# Side-chain replacements in a minibinder against beta-1-syntrophin

This site on beta-1-syntrophin posed a mixed chemical problem. A β-strand offered backbone hydrogen bonds beside a helix bearing hydrophobic side chains, with charged residues nearby. A binder had to cover the nonpolar surface while compensating polar groups for the water they lost.

Target sequence: MKFNRDIFENIPRLVSSPARQNEAGSSSSGATQHAATFAVRVGTIDGVVTHHLRAETRRDLAAWARAIVQGCHAAAHSLREYTVRCTWQGKACQLVVNHEDGFALYVAGARGGGGNGVSPGSPPAPLWRRSFDKLKMSADDGARLLWLDFGGEDGEIELDLESCPKPIVFVLHNFLSAKIHRLGLSA

Starting minibinder, 89 residues: MREINIPKIIIDSKDKKDGDSRYFVFIEFSGEGGPSMYFYVTSQDLQEIIDDLEDLKKYLKEKGDEKFEEAYKVLEEALEIFKELKKKQ

Co-folded model of the target and the binder:
């Protein structure tokens, strides 16, 4: 079973397809093909890419979907966090998303400026932190803007990613899906 | 013109005795690669779901941003669904 990087960074979503039943009851062509199709969506820097896949049977479809979701959960655990550049209130910043620690915003360069790739864990204080479990809403314009709302007094946070927001949105959903699965909740 | 999908509502009550969330609500307003909005609600209690969705609806109304108009309408539809489920309890 193969997964590429794009699948590991995004929650596969099975798109509802119109079901077709065999009219004769003994033929398995056509209608079975429609019932056994699914799509995998990938949030890329160039937008959402949809891969339409076909399984020979509904059982194969379920097996493929389960394997893709499990791969995405494994990738989420291995990744642990995702970082994106942004502008917040006119300041150059870096947003860090970690499904265990939540969201943190840093002044640009505070964590990774100047090639400090081995700084061992006393990073400068973030401009703010928000718990991942407190996220109530996320929105994006599909072009460059991301909105996050954690409730409470801080309200809606607007971030200008200056690039496509789909990758971080899909990573966020992979983190959430992995958390739901780890807690024993159904996806 | 962007497309907005009808929201997906996932109701899962597989194991209410363990104290885990009985209902998971994921509402997506997505035009595929265009604008998207997502709401994250999980609870064991239908009234908590209803209250949270009412709070989200009020929040969107107070923001007054036209990009949320369709989200507001879909939340009203979702609320109807959960209120009907509550009546059956």
């Amino acid at each position: 079973m193969k997964f590429n990087r794009d699948i590991f960074e995004n929650i596969p979503r099975l798109v509802s397809s119109p079901a077709r039943q065999n009219e004769a009851g003994s033929s398995s062509s056509g209608a079975t093909q429609h019932a056994a199709t699914f799509a995998v969506r990938v949030g890329t820097i160039d937008g959402v890419v949809t891969h339409h896949l076909r399984a020979e049977t509904r059982r194969d479809l379920a097996a493929w979907a389960r394997a893709i979701v499990q791969g995405c959960h494994a990738a989420a655990h291995s990744l642990r966090e995702y970082t994106v550049r942004c502008t917040w209130q006119g300041k150059a910043c870096q947003l860090v998303v970690n499904h265990e620690d939540g969201f943190a915003l840093y002044v640009a360069g505070a964590r990774g400026g100047g090639g400090n790739g081995v700084s061992p864990g006393s990073p400068p204080a973030p401009l703010w932190r928000r718990s991942f479990d407190k996220l109530k809403m996320s929105a994006d314009d599909g072009a460059r803007l991301l909105w996050l709302d954690f409730g409470g007094e801080d309200g809606e946070i607007e971030l200008d990613l200056e690039s496509c927001p789909k990758p971080i949105v899909f990573v966020l959903h992979n983190f959430l899906s992995a958390k739901i699965h780890r807690l024993g909740l159904s996806a | 013109m962007r497309e907005i999908n009808i929201p997906k509502i996932i109701i899962d009550s597989k194991d209410k005795k363990d104290g885990d969330s009985r209902y998971f609500v994921f509402i997506e307003f997505s035009g595929e690669g265009g604008p998207s909005m997502y709401f994250y609600v999980t609870s064991q209690d239908l009234q908590e779901i209803i209250d949270d969705l009412e709070d989200l609806k009020k929040y969107l109304k107070e923001k007054g941003d036209e990009k949320f108009e369709e989200a507001y309408k879909v939340l009203e539809e979702a609320l109807e669904i959960f209120k009907e489920l509550k009546k059956k309890q």

All structures and outcomes here were model predictions, and none was tested experimentally. The starting binder paired its third strand with target Lys136, Ser138 and Asp140. Each mutant was made from, and compared with, the best design so far, called the baseline.

## Phe24Leu/Tyr38Phe/Phe39Pro

In the binder's second strand, Phe24 touched target Ile180. In the third, Tyr38 paired with target Ser138 and met Val169 and His173, while Phe39 lay against target Met137. With these replacements, predicted recognition deteriorated sharply.

No reliable pose emerged. Proline lacks a backbone NH and may have distorted the pairing strand, although its effect was not isolated.

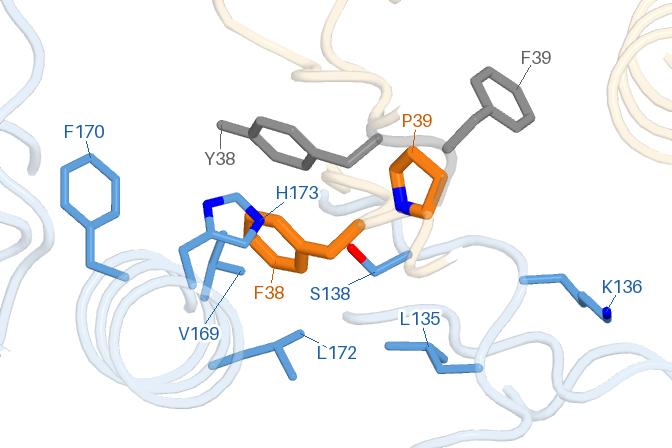
Tyr38Phe/Phe39Pro overlaid on the baseline pose, with old side chains gray, new ones orange, and target residues including Ser138, Val169 and His173 blue. Throughout, dashed lines are the polar contacts of just the one model drawn; a bond that most other predictions lack is treated as absent in the text.

## Lys8Trp/Gly33Phe/Ser36Glu

Binder Lys8 had no steady partner, Gly33 grazed target Val48, and Ser36 hydrogen-bonded to target Asp140 and Lys166. Adding these replacements was expected to weaken binding.

The binder's placement became uncertain. Glutamate may have been repelled by target Asp140, or phenylalanine may have crowded the loop.

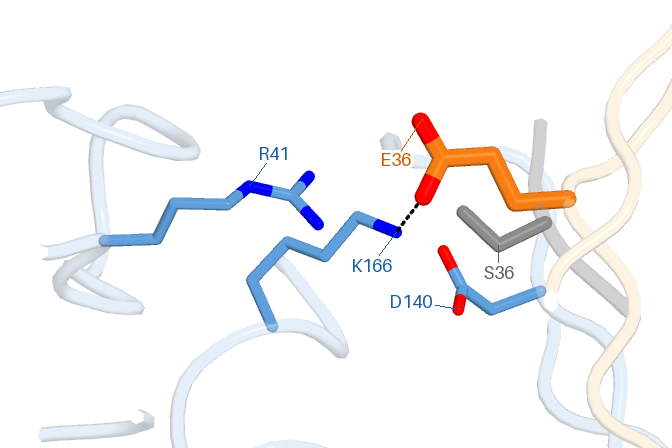
Ser36Glu with target Arg41, Asp140 and Lys166.

## Asp12Pro/Gly33Asn/Tyr38Phe

Binder Asp12 made no lasting contact, Gly33 brushed target Val48, and Tyr38 rested on target Val169 and His173. In the model, this mutant looked neither better nor worse than the baseline, which was retained.

The pose shifted, and Asn33 hydrogen-bonded to the backbone of target Val48. Phe38 preserved tyrosine's contacts, suggesting that the hydroxyl was dispensable.

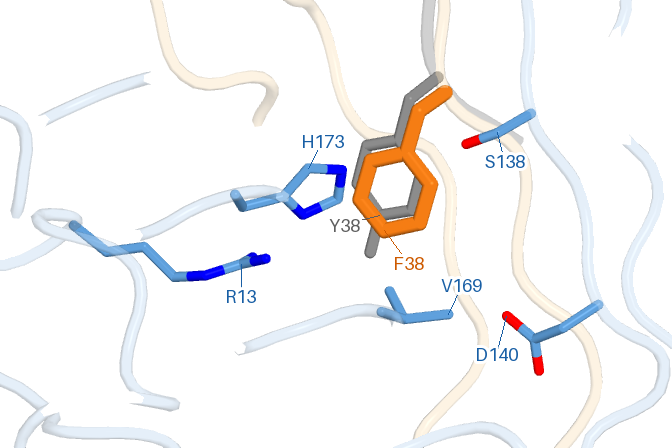
Tyr38Phe with target Ser138, Val169 and His173.

## Phe24Tyr/Glu32Asp/Met37Leu

Binder Phe24 met target Ile180, loop residue Glu32 skimmed target Arg41 and Lys166, and Met37 covered target Met137 and Ala139. Recognition was predicted to continue essentially unaltered, and the baseline stayed.

In a shifted pose, Tyr24 still reached target Ile180 and Leu37 kept target Met137, while Asp32 disengaged. These conservative replacements apparently preserved enough packing.

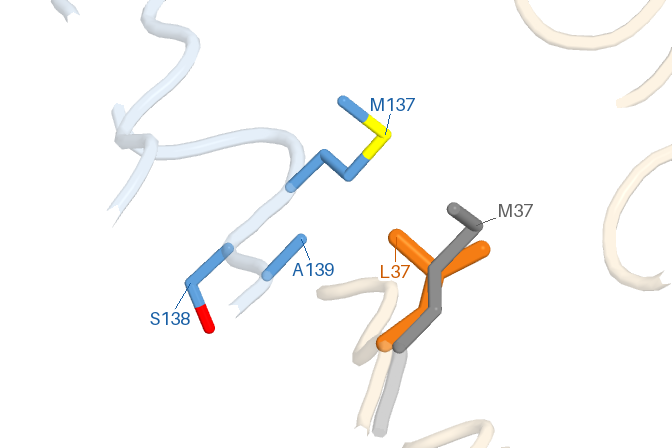
Met37Leu with target Met137, Ser138 and Ala139.

## Ile10Leu/Glu32Lys/Tyr40His

Binder Ile10 lacked a steady partner and Glu32 was peripheral. Tyr40 paired with target Lys136, nestled among Leu135, Met137 and Leu176, and hydrogen-bonded to Ser138 and His173. Adding these replacements weakened predicted binding.

No dependable pose remained. Histidine was probably too short to reproduce tyrosine's combined packing and hydrogen bonding, although the charge reversal could have contributed.

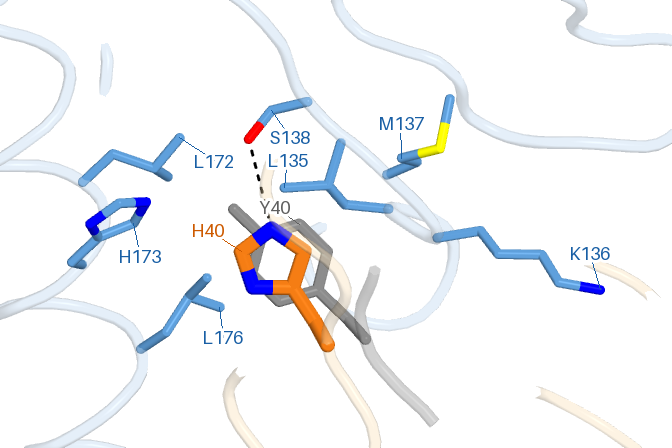
Tyr40His with target Ser138, His173 and Leu176.

## Pro35His/Tyr40Asn/Lys67Val

Binder Pro35 leaned on target Asp141, Tyr40 bridged the target's strand and helix, and helical Lys67 had no regular contact. This mutant looked like a far worse binder in the model.

Its position was unresolved. Asparagine could form hydrogen bonds but presumably could not fill the space left by an aromatic ring.

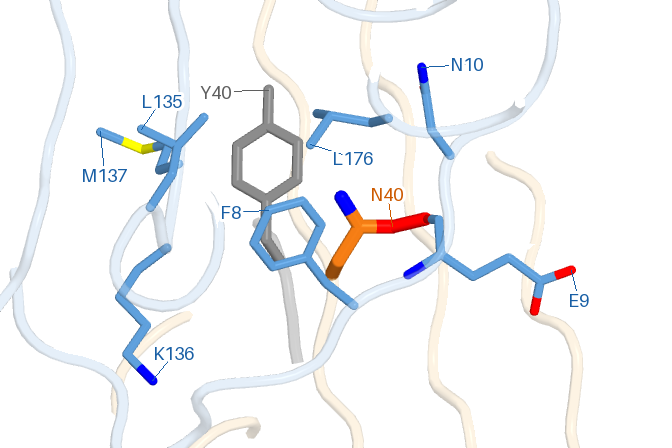
Tyr40Asn with target Leu135, Lys136 and Leu176.

## Asp12Ile/Tyr40Lys/Phe68Ile

Of these binder residues, only Tyr40 consistently touched the target, including Leu135 and Leu176. Once the replacements were made, predicted recognition deteriorated.

Docking was again uncertain. Lysine may have brought charge into a partly nonpolar site; every mutant so far lacking Tyr40 had fared poorly, though always with other changes.

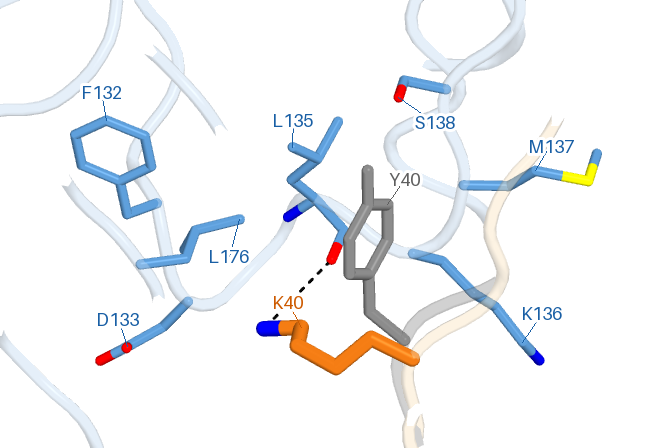
Tyr40Lys with target Leu135, Ser138 and Leu176.

## Ile11Tyr/Gly31Asp/Gly33Asn

Binder Ile11, in the first strand, and Gly31, in a loop, had no steady contacts, while Gly33 lightly touched target Val48. Adding these replacements was predicted to tighten binding, and the mutant became the baseline.

The pose shifted, Tyr11 met target Leu185, and Asn33 hydrogen-bonded to the backbone of target Val48. Asp31 found no partner. That hydrogen bond had appeared earlier without a net gain, so the new packing or a less flexible loop may have mattered.

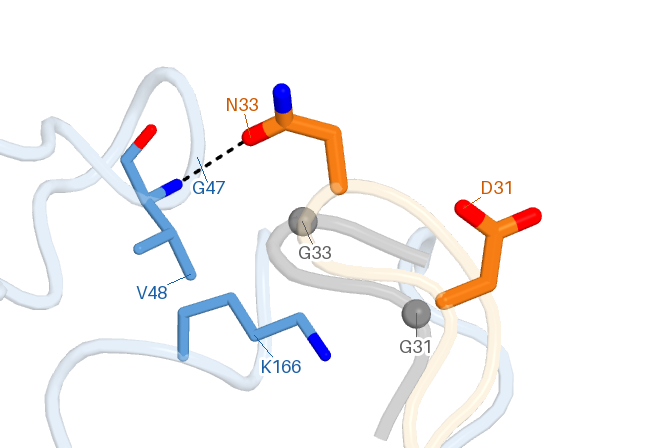
Gly31Asp/Gly33Asn with target Gly47, Val48 and Lys166.

## Ile9Leu/Lys14Asn/Phe39Leu

Binder Ile9 grazed target Arg13, Lys14 had no steady partner, and Phe39 covered target Met137. The modelled mutant looked like a worse binder than the baseline.

In a shifted pose, Leu9 brushed target Leu185 and Leu39 still met target Met137. An aromatic ring may suit methionine's sulfur better, but the contacts did not clearly explain the loss.

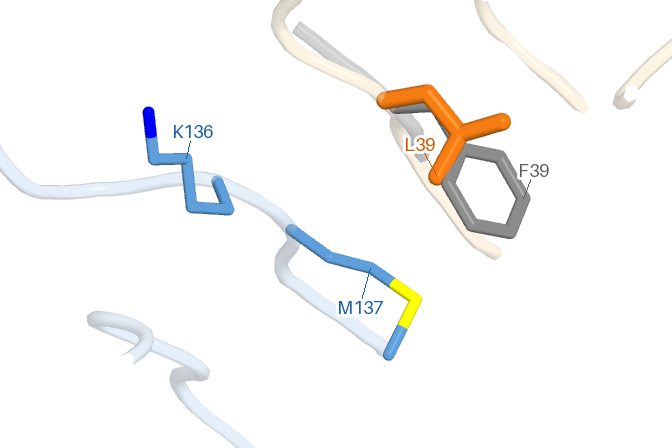
Phe39Leu with target Lys136 and Met137.

## Ser13Glu/Tyr38Phe/Asp45Glu

Binder Ser13, in a loop, and Asp45, in the first helix, lacked steady contacts; Tyr38 lay against target Val169 and His173. With these replacements, predicted recognition improved greatly, and all were carried forward.

The binder adopted a different pose. Phe38 stayed paired with target Ser138 but now sat among Leu135, Leu172 and Leu176. Glu45 formed a salt bridge with target Lys136, Glu13 remained unengaged, and the binder's helices lay against the target's N-terminal region.

Losing the hydroxyl plausibly suited the ring to its leucine surroundings, while glutamate's extra methylene extended its reach. Tyr38Phe had also occurred in a neutral and a much poorer mutant, so it could not take sole credit.

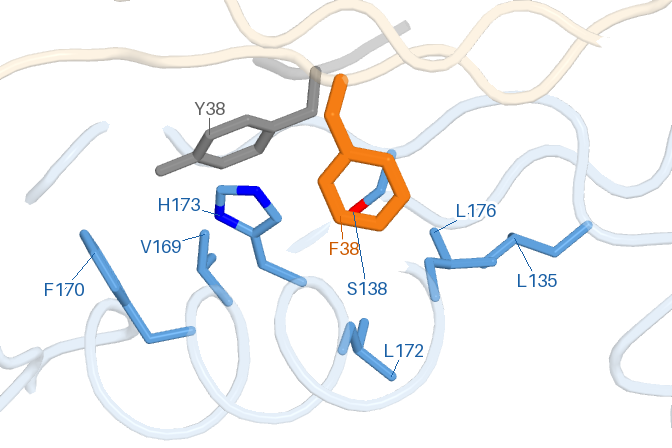
Tyr38Phe with target Leu135, Leu172 and Leu176.

## Glu3Lys/Phe29Ile/Pro35Tyr

Binder Glu3 skimmed target Arg20 and Asn22, Phe29 touched target Phe8, and Pro35 fitted against target Ile7, Phe8, Ile11 and Asp141. Adding these replacements made predicted binding much weaker.

The pose changed: Lys3 and Ile29 had no steady partners, and Tyr35 retained only target Asp141. Lost hydrophobic packing was the likely cause.

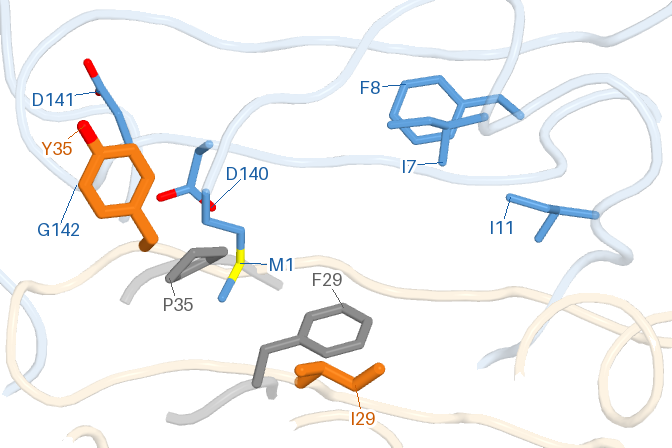
Phe29Ile/Pro35Tyr with target Ile7, Phe8, Ile11 and Asp141.

## Glu28Leu/Ile49Pro/Leu56Ile

Binder Glu28 formed a salt bridge with target Arg41. In the first helix, Ile49 had no regular target contact, while Leu56 met target Asn4 and Phe8. This mutant looked far worse in the model.

No convincing pose was found. Leucine could not preserve the salt bridge, and proline may have broken the helix.

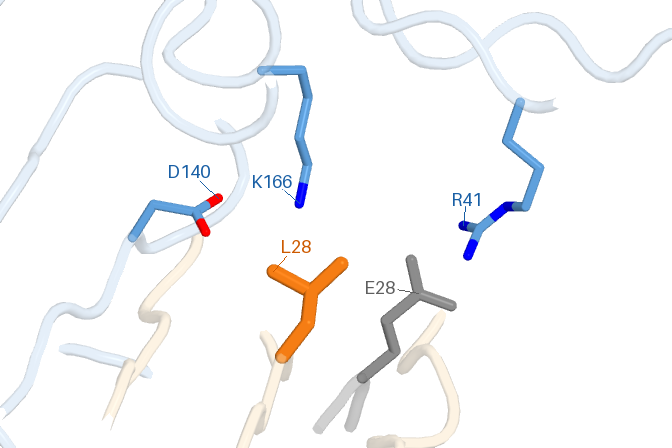
Glu28Leu overlaid on the baseline pose, with target Arg41, Asp140 and Lys166.

## Tyr11Phe/Phe29Tyr/Met37Lys

Binder Tyr11 now grazed target Ile180, Phe29 met target Phe8, and Met37 lay among target Phe3, Ile7 and Ala139. With these replacements, computed recognition deteriorated severely.

The binder could not be placed reliably. Burying lysine's charge among nonpolar residues seemed the likeliest penalty.

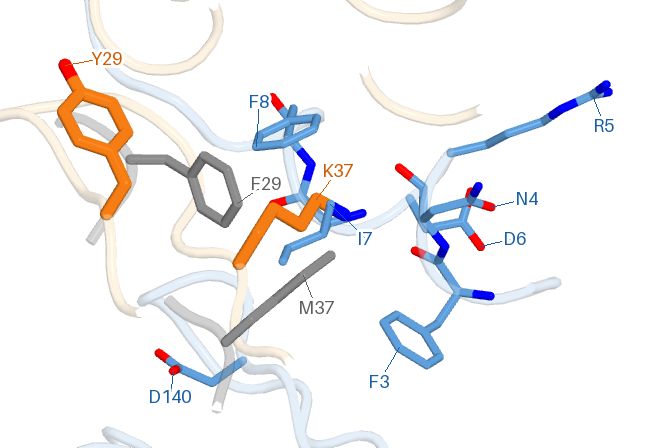
Phe29Tyr/Met37Lys overlaid on the baseline pose, with target Phe3, Ile7 and Phe8.

## Glu28Pro/Phe29Asn/Met37Ile

Binder Glu28 paired with target Arg41, while Phe29 and Met37 together covered target Phe3, Ile7 and Phe8. Adding these replacements was expected to weaken binding greatly.

The pose was indeterminate. Losing both the carboxylate and the neighbouring ring could explain this, leaving isoleucine's contribution unknown.

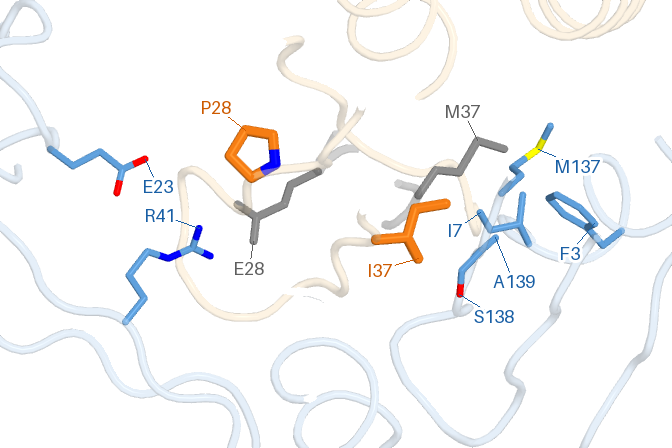
Glu28Pro/Met37Ile overlaid on the baseline pose, with target Phe3, Ile7 and Arg41.

## Glu3Lys/Phe29Thr/Leu56Glu

Binder Glu3 brushed target Arg20, and both Phe29 and Leu56 pressed against target Phe8. The modelled mutant looked like a far worse binder than the baseline.

None of the new residues held a contact. As the pose shifted, binder Phe26 gained target Phe170, but Pro35 and Met37 lost target Ile7. The polar replacements probably undermined this hydrophobic cluster.

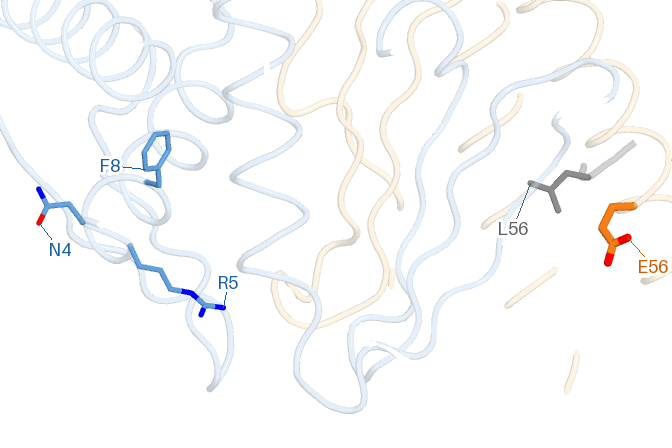
Leu56Glu with target Asn4, Arg5 and Phe8.

## Glu3Lys/Asp12Pro/Tyr40Asn

Binder Glu3 was peripheral, Asp12 touched target Ile180, and Tyr40 covered target Leu176 and Ile180. Once these replacements were made, predicted recognition deteriorated sharply.

Asn40 kept its backbone pairing with target Lys136, but packing from positions 12 and 40 vanished. The shifted pose gained a salt bridge between binder Glu32 and target Arg41, apparently too little compensation.

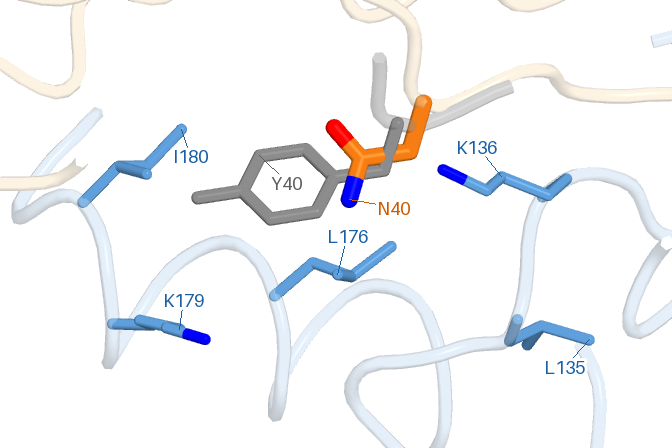
Tyr40Asn with target Lys136, Leu176 and Ile180.

## Ile11Tyr/Ser13Glu/Gly31Asp/Gly33Asn/Tyr38Phe/Asp45Glu

The best design combined these replacements. It had a confidently modelled interface and was predicted to bind far better than the start.

Final sequence: MREINIPKIIYDEKDKKDGDSRYFVFIEFSDENGPSMFFYVTSQELQEIIDDLEDLKKYLKEKGDEKFEEAYKVLEEALEIFKELKKKQ

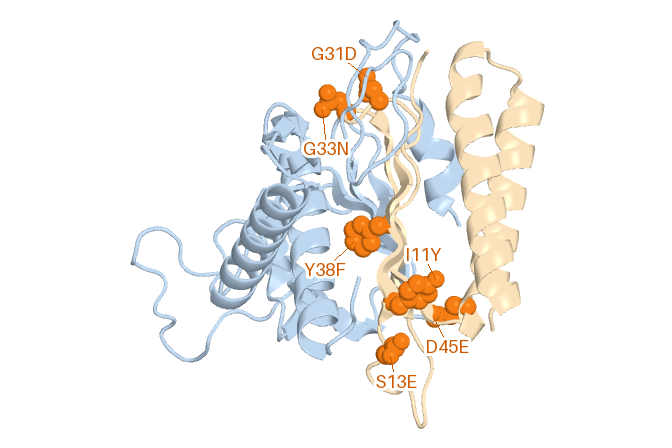
The final complex, with the target pale blue, the binder pale orange and replaced side chains as orange spheres.

The predictions favored a binder strand paired through positions 36, 38 and 40 with target Asp140, Ser138 and Lys136. Aromatic side chains suited it: Phe38 among the target's leucines, Phe39 on target Met137, and Tyr40 against target Leu176 and Ile180. Nonpolar Phe29, Pro35, Met37 and Leu56 covered the patch around target Ile7 and Phe8. At the margins, acidic Glu28 and Glu45 complemented target Arg41 and Lys136, and Asn33 bonded to the backbone of target Val48.

Because replacements came in groups, individual preferences remained inferences. The predictions disfavored mutants with polar or charged groups in the hydrophobic patch, histidine, asparagine or lysine at binder position 40, or proline at 28, 39 or 49.